# Side-chain substitutions in a minibinder for a TetR family protein

The target was a TetR family transcriptional regulator C-terminal domain-containing protein from Demequina.

Target sequence: MTFCANAVTSPRLAQARRESHIELRRLLYGVLAEAREDGDLAAGLVDSAIVDDWVTLVDGASVQALLEGPSEGLKARQEAQAERFLEGLRAT

Starting binder sequence: DDEEERKKLIERLKEMAPEFAEYSDDLQEDMEADPEFSGEKRLTIIFWEFKNREILKTLKIMLEELEEEVEEDEEEDEDEEEEE

Predicted starting complex, target first:
Amino acid sequence: MTFCANAVTSPRLAQARRESHIELRRLLYGVLAEAREDGDLAAGLVDSAIVDDWVTLVDGASVQALLEGPSEGLKARQEAQAERFLEGLRAT
Amino acid sequence: DDEEERKKLIERLKEMAPEFAEYSDDLQEDMEADPEFSGEKRLTIIFWEFKNREILKTLKIMLEELEEEVEEDEEEDEDEEEEE
């Protein structure tokens, strides 16, 4: 398991992931602000919680793809995961 | 044995990177073909683009670190054999 252990403990990977998260969070907050202005979000949602959950989903999806490799089956599962998350955000 | 396993891993990772890049391009084309663009579409695009960026960045960094380890091991082995 040297591959997985090195990935977890690599300072270069950790730094690159932190930098990506800064950019990702910034974009997500912007999209959520526009969605609220348009009335598209369900009441009572907390933007920081939505952003944290989306970042977690992105990270998990990327790790799963690295472990499994690309495939249409993986794509379909990850499409379903993203769609279920979006369903939780929609205004009724 | 460890060195040979690293070299095999390096080759496997190099084979994977183009497949992920092609997959990302296909997804972007599908999203751009939709005539209506919404906040959900933006979140979906962000999900797929950042997922794929994280994959490709991870592959690049892992390849660089593995190649550096191979080069270091080869230099150490040669120096040690000459001393012995």

All structures and binding outcomes described here were predicted by computation, and none was measured.

## 1. Alanine in place of Lys51

In the starting design, which served as the first reference, Lys51 of binder helix 2 lay against target Ala61 and Ser62 and hydrogen-bonded to Gln78. The predicted affinity of the alanine variant came out about even with the reference, and lysine was kept. Alanine only grazed the site, but binder Tyr23 gained a hydrogen bond to target Gln78 and a contact with Leu74, which may have offset the loss.

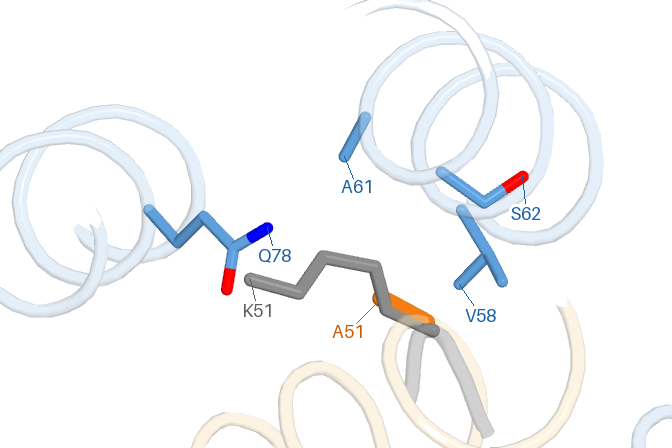
Alanine (orange) in place of binder Lys51 (gray), with target Val58, Ala61, Ser62 and Gln78 (blue). Dashes in these pictures mark polar contacts in a single prediction; the text goes by what most predictions agree on, which may be fewer bonds.

## 2. Leucine in place of Glu65

Glu65, in binder helix 2, hydrogen-bonded to target Ser10 and lay along Arg12, forming a salt bridge with it. According to the model, leucine here likely diminished binding, and the reference stood. The variant could not be placed reliably on the target, so its contacts were uncertain. The likely cost was that a hydrocarbon side chain can make neither polar interaction.

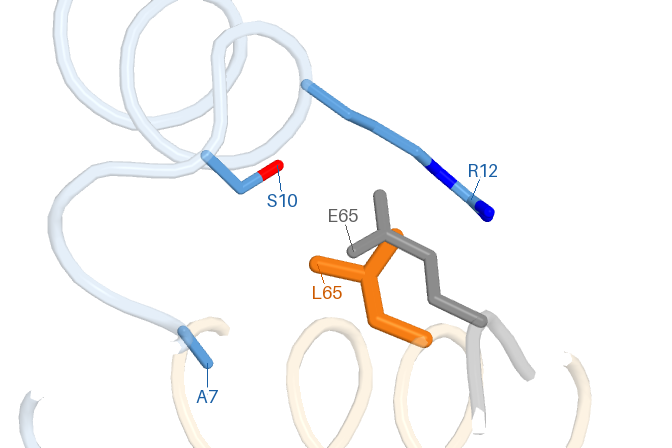
Leucine in place of binder Glu65, with target Ala7, Ser10 and Arg12.

## 3. Tryptophan in place of Tyr23

Tyr23, in binder helix 1, rested against target Lys75. With tryptophan there, binding was expected to increase, and this variant became the reference. The indole kept the Lys75 contact and also reached target Pro70 and Leu74, probably burying more nonpolar surface. Nearby gains may have helped: binder Met16 met target Pro70, binder Asp26 paired with target Lys75, and the binder's own Arg12 hydrogen-bonded to the backbone of target Leu67.

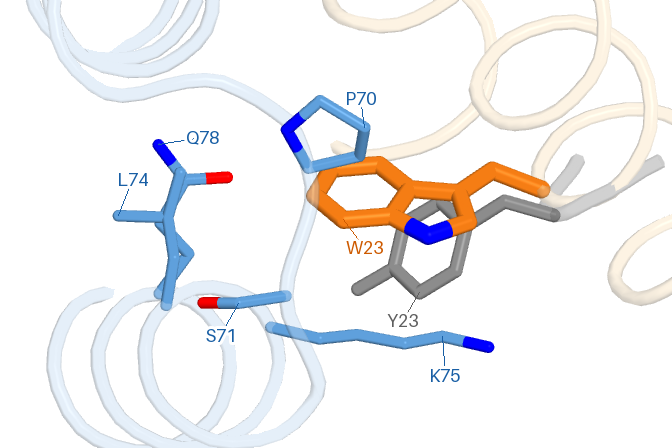
Tryptophan in place of binder Tyr23, with target Pro70, Leu74 and Lys75.

## 4. Threonine in place of Glu65

Binder Glu65 still engaged target Ser10 and Arg12. Once threonine was introduced, the predicted interaction weakened, and glutamate was retained. Threonine only brushed target Arg12, and binder Leu13 and Glu40 lost contact with target Phe3 and Leu86, respectively. Since neither leucine nor a short polar residue had served, the position appeared to need the reach or charge of glutamate.

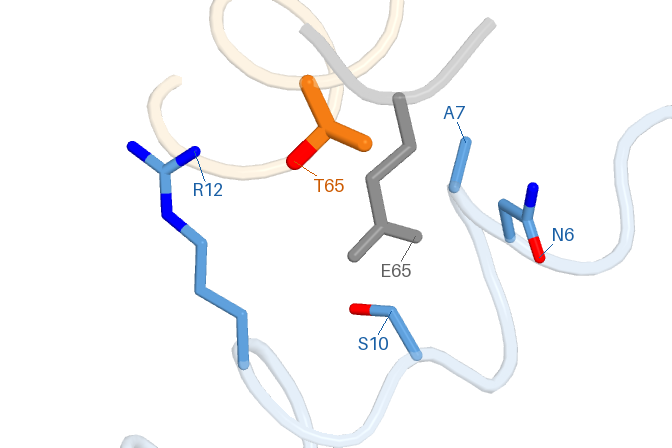
Threonine in place of binder Glu65, with target Ser10 and Arg12.

## 5. Threonine in place of Leu9

Leu9, in binder helix 1, made a nonpolar contact with target Phe3. Modeling suggested that with threonine the binder roughly retained its affinity, and the reference was unchanged. Threonine found no lasting partner, and the hydrogen bond from binder Arg12 to target Leu67 disappeared. These contacts apparently contributed little.

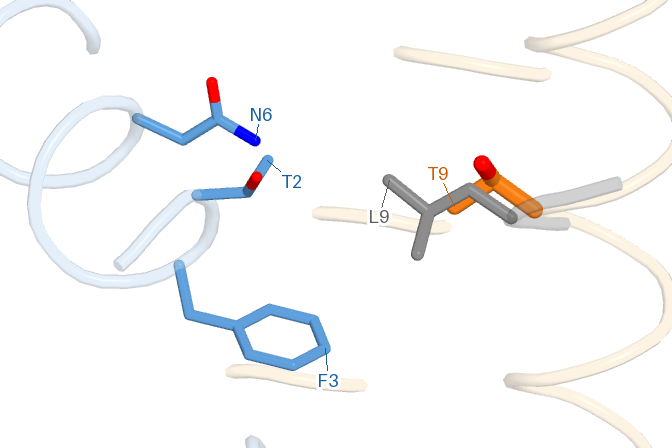
Threonine in place of binder Leu9, with target Thr2, Phe3 and Asn6.

## 6. Leucine in place of Phe20

Phe20, in binder helix 1, covered target Ala65 and the loop residues Gly69 and Pro70. In silico, the leucine variant's affinity declined sharply relative to the reference, and it was set aside. Of those partners, leucine kept only Pro70. Alanine and glycine leave the backbone accessible to a flat ring, and a shorter, branched side chain probably could not cover the same surface.

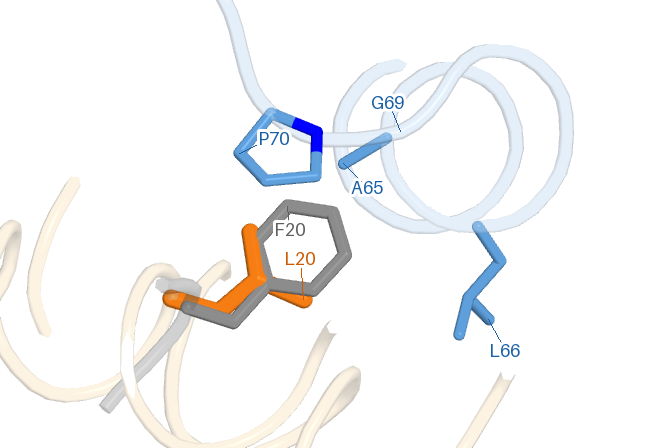
Leucine in place of binder Phe20, with target Ala65, Gly69 and Pro70.

## 7. Arginine in place of Gly39

Gly39, in binder helix 2, made only glancing contact with target Val31. The computed affinity of the arginine variant came out ahead, and it became the reference, carrying Trp23 and Arg39. Arginine lay against target Val31, Ala35 and Asp38 and formed salt bridges with Asp38 and Asp40. Its aliphatic stem and cationic tip seemed to suit nonpolar surface bordered by acids, outweighing the contacts that binder Glu40 and Ile46 lost with target Leu86 and Leu28, respectively. Replacing glycine may also have steadied the helix.

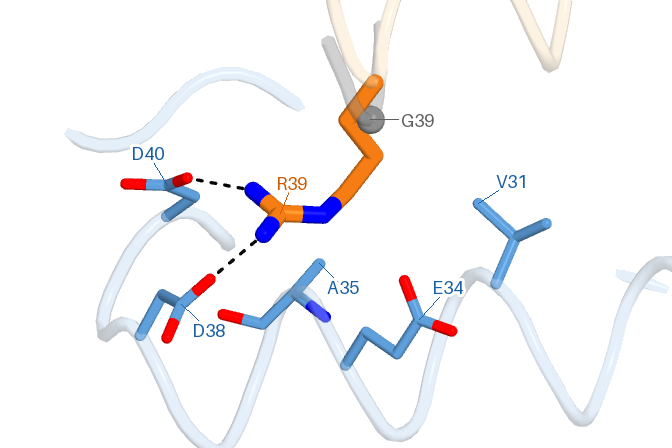
Arginine in place of binder Gly39, with target Val31, Ala35, Asp38 and Asp40.

## 8. Alanine in place of Lys51, alongside Trp23 and Arg39

In this reference, binder Lys51 touched target Ala61, Ser62 and Gln78 and hydrogen-bonded to the last. The model indicated that alanine likely diminished binding greatly, so lysine stayed. Alanine scarcely reached target Val58, Ala61 and Ser62. In the first variant, binder Tyr23 had taken over the bond to target Gln78, but Trp23 made no such replacement. This may explain why the same substitution was tolerated in one background and costly in another.

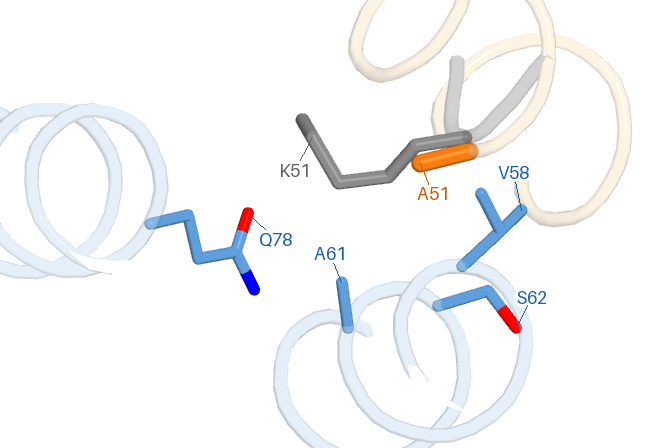
Alanine in place of binder Lys51, with target Val58, Ala61, Ser62 and Gln78.

## 9. Leucine in place of Phe47

Phe47, in binder helix 2, sat among target Trp54, Leu57, Val58, Ala61 and Ala82. With leucine there, binding was expected to decrease relative to the reference, and phenylalanine was kept. Leucine held only Leu57 and Ala82, while binder Leu9 and Leu13 parted from target Phe3. Although binder Leu43 gained contact with target Trp54, the smaller residue probably left this hydrophobic pocket underfilled.

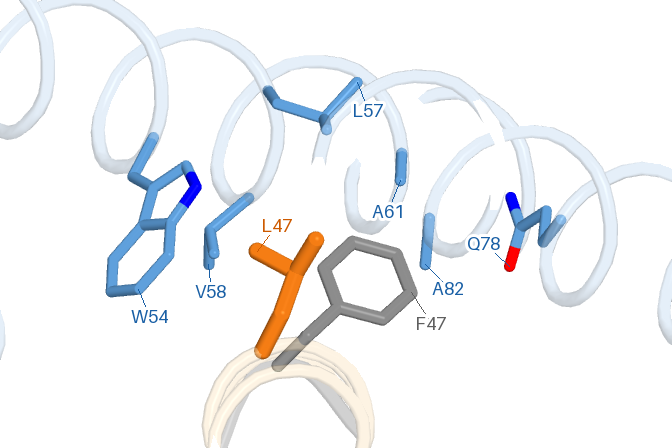
Leucine in place of binder Phe47, with target Trp54, Leu57, Val58, Ala61 and Ala82.

## 10. Valine in place of Glu40

Glu40, in binder helix 2, formed a salt bridge with target Arg90. Once valine was introduced, the modeled interaction weakened greatly, and the variant was dropped. Valine touched target Asp40, Leu86 and Arg90 but could not pair charges, and neighboring binder Arg39 lost its contact with target Val31 and its bridge to Asp40. The added packing apparently did not repay the lost ion pairs, and valine's low helix propensity may have added to the cost.

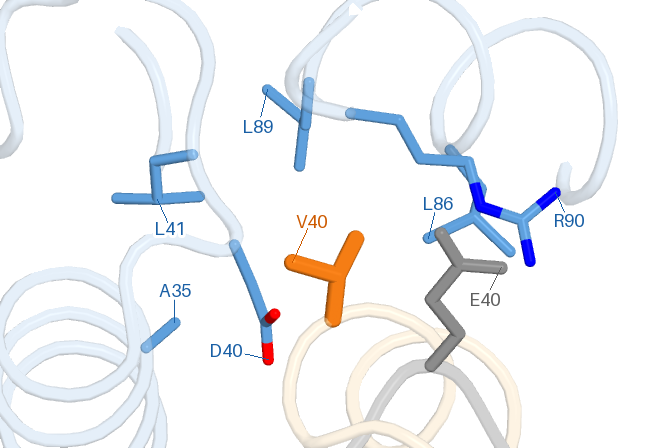
Valine in place of binder Glu40, with target Asp40, Leu86 and Arg90.

## 11. Alanine in place of Arg42

Arg42, in binder helix 2, formed a salt bridge with target Glu34. Modeling suggested that with alanine the binder lost much of its affinity, and arginine remained. Alanine had no persistent contact with the target, and the rest of the interface was essentially unchanged, which pointed to the missing charge pair as the cause.

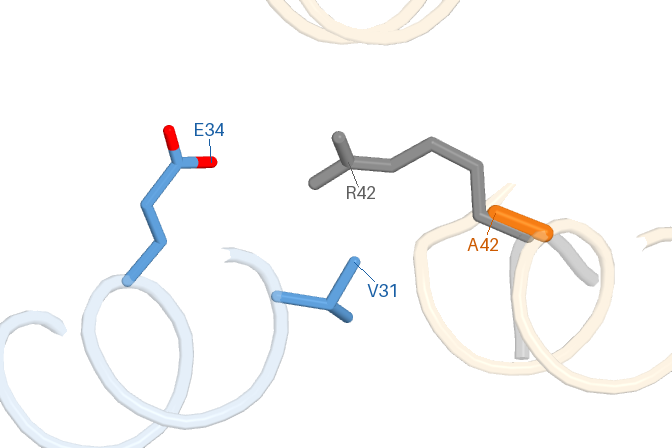
Alanine in place of binder Arg42, with target Val31 and Glu34.

## 12. Lysine in place of Phe20

The ring of binder Phe20 still lay over target Ala65, Gly69 and Pro70. In silico, the lysine variant's affinity fell far below that of the reference, which was retained. Lysine made no stable target contact, binder Glu19 and Trp23 both left target Pro70, and Trp23 also left Leu74. Together with the leucine result, this suggested that the ring both covered its own patch and helped seat helix 1.

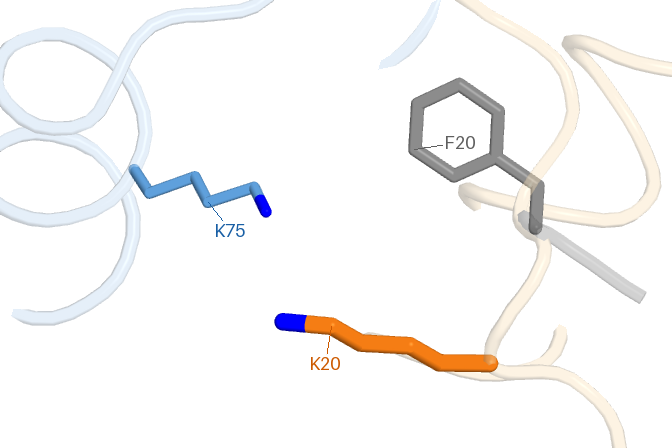
Lysine in place of binder Phe20, with the earlier binder superimposed on the new pose and target Lys75 shown.

## 13. Alanine in place of Glu64

Glu64, in binder helix 2, formed a salt bridge with target Arg12. Set against the reference, the alanine variant's predicted affinity came out about even, and it was not adopted. Alanine hardly reached the arginine. The bridge was probably redundant, with binder Glu65 and Glu68 available to the same partner.

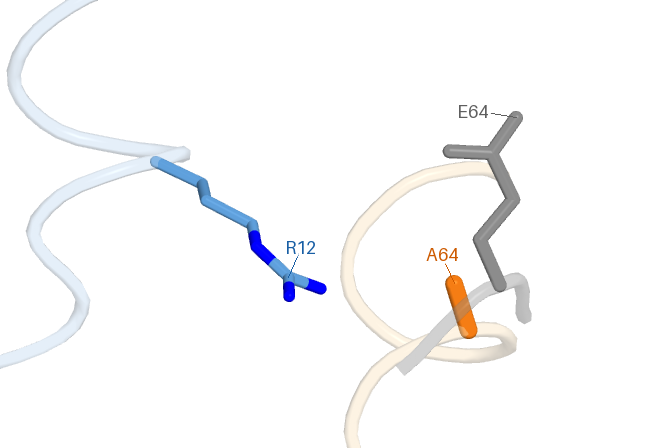
Alanine in place of binder Glu64, with target Arg12.

## 14. Glutamate in place of Arg53

Arg53, in binder helix 2, was paired with target Glu23. By the model's account, glutamate likely had little effect on binding, and the reference stood. The new side chain had no regular partner, and binder Glu54 came close to the like-charged target Asp59. The contacts did not explain why this charge reversal was tolerated.

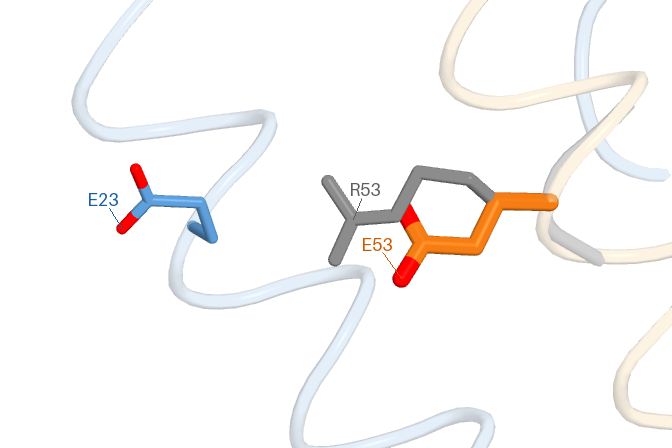
Glutamate in place of binder Arg53, with target Glu23.

## 15. Tryptophan in place of Phe50

Phe50, in binder helix 2, lay against target Glu23, Leu24 and Leu27. With tryptophan there, binding was expected to stay about level, and the substitution was not carried forward. The indole exchanged target Leu27 for Val58. Binder Leu43 and Lys57 gained contacts with target Trp54 and Ser20, respectively, while binder Arg39 lost its packing on target Val31 and Ala35 and its bridge to Asp38. Gains and losses plausibly canceled.

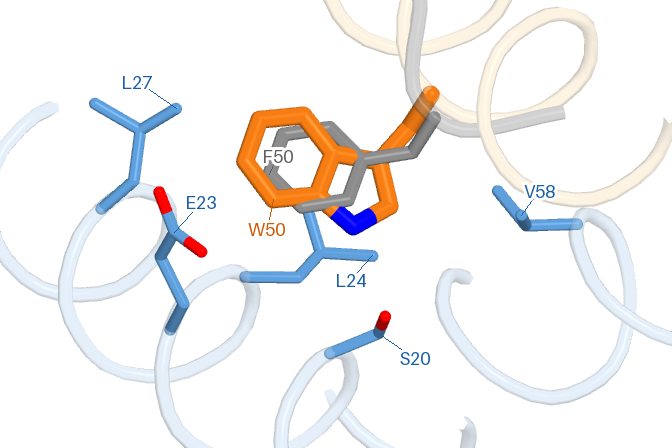
Tryptophan in place of binder Phe50, with target Glu23, Leu24, Leu27 and Val58.

## 16. Proline in place of Thr44

Thr44, in binder helix 2, only skimmed target Leu86. Once proline was introduced, the predicted interaction strengthened, and this variant became the reference. The proline ring settled against Leu86, binder Leu43 and Ile46 met target Trp54, and binder Lys41 formed a salt bridge with target Glu83. Binder Arg39 gave up its contacts with target Val31 and Ala35 and its bridge to Asp38. Proline usually disrupts helices, but here it may have repositioned this stretch to fit the target's nonpolar surface more closely.

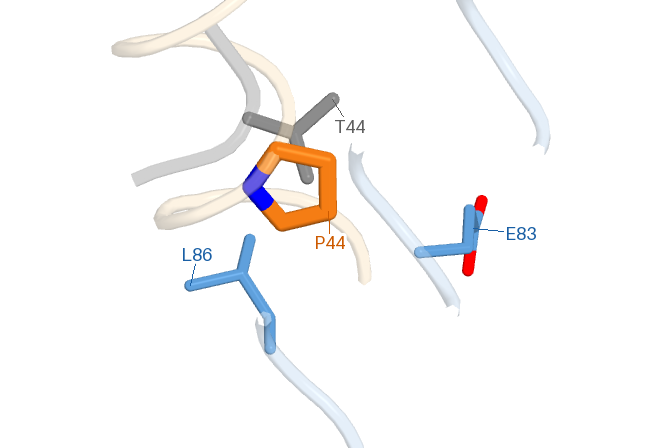
Proline in place of binder Thr44, with target Glu83 and Leu86.

## 17. Aspartate in place of Lys41

Lys41, in binder helix 2, now bridged to target Glu83. Modeling suggested that with aspartate the binder lost affinity, and lysine was kept. Aspartate made no sustained contact, and binder Ile46, Trp48 and Lys57 lost their respective interactions with target Trp54, Ala82 and Ser20. A short acid could not pair with Glu83, and its presence probably loosened the surrounding fit.

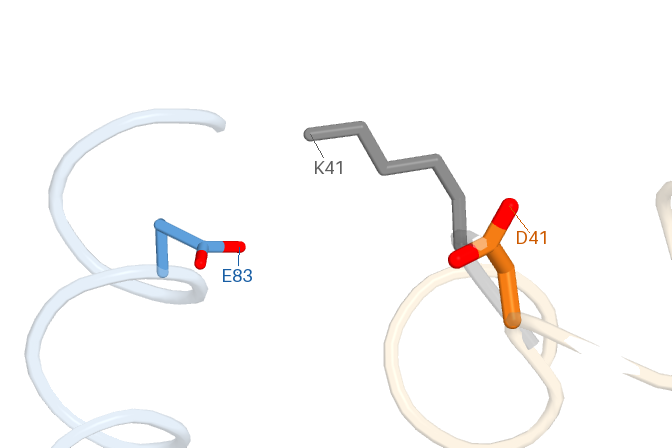
Aspartate in place of binder Lys41, with target Glu83.

## The resulting design and the target's preferences

The best design was variant 16, which carried tryptophan in place of Tyr23, arginine in place of Gly39 and proline in place of Thr44. It was predicted to bind far better than the starting design, and its interface was modeled with confidence.

Final binder sequence: DDEEERKKLIERLKEMAPEFAEWSDDLQEDMEADPEFSREKRLPIIFWEFKNREILKTLKIMLEELEEEVEEDEEEDEDEEEEE

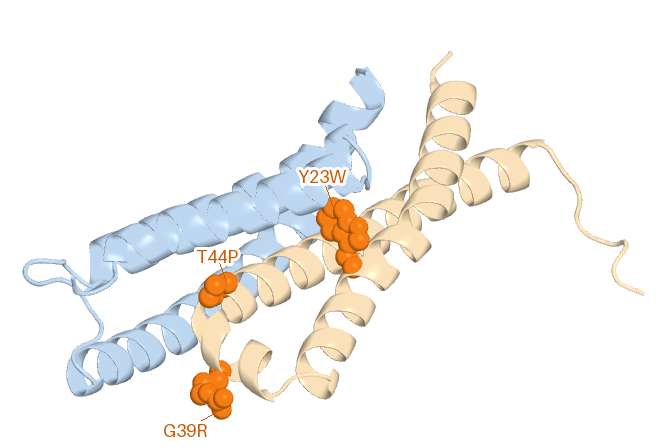
The final complex, with the target in pale blue, the binder in pale orange, and binder Trp23, Arg39 and Pro44 as orange spheres.

The predictions favored aromatic side chains on two target surfaces. The patch around target Pro70 was best served by phenylalanine at binder position 20 and tryptophan at 23, and the pocket lined by target Trp54, Leu57 and Val58 by phenylalanine at 47. Beside that pocket, proline at binder position 44 suited target Leu86, while position 50 accepted either phenylalanine or tryptophan.

Around these surfaces, the predictions favored long, charged binder residues with complementary target partners: Glu40 with Arg90, Lys41 with Glu83, Arg42 with Glu34, Glu65 with Ser10 and Arg12, and Lys51 with Gln78, the last at least once Trp23 and Arg39 were present. Arginine was preferred to glycine at binder position 39, although its contacts did not persist in the final complex. Binder positions 9, 53 and 64 tolerated the substitutions tried. The changes to avoid, on these predictions, were replacing the rings at binder positions 20 and 47 with nonaromatic side chains, and removing or reversing the charges at 40, 41, 42, 51 and 65.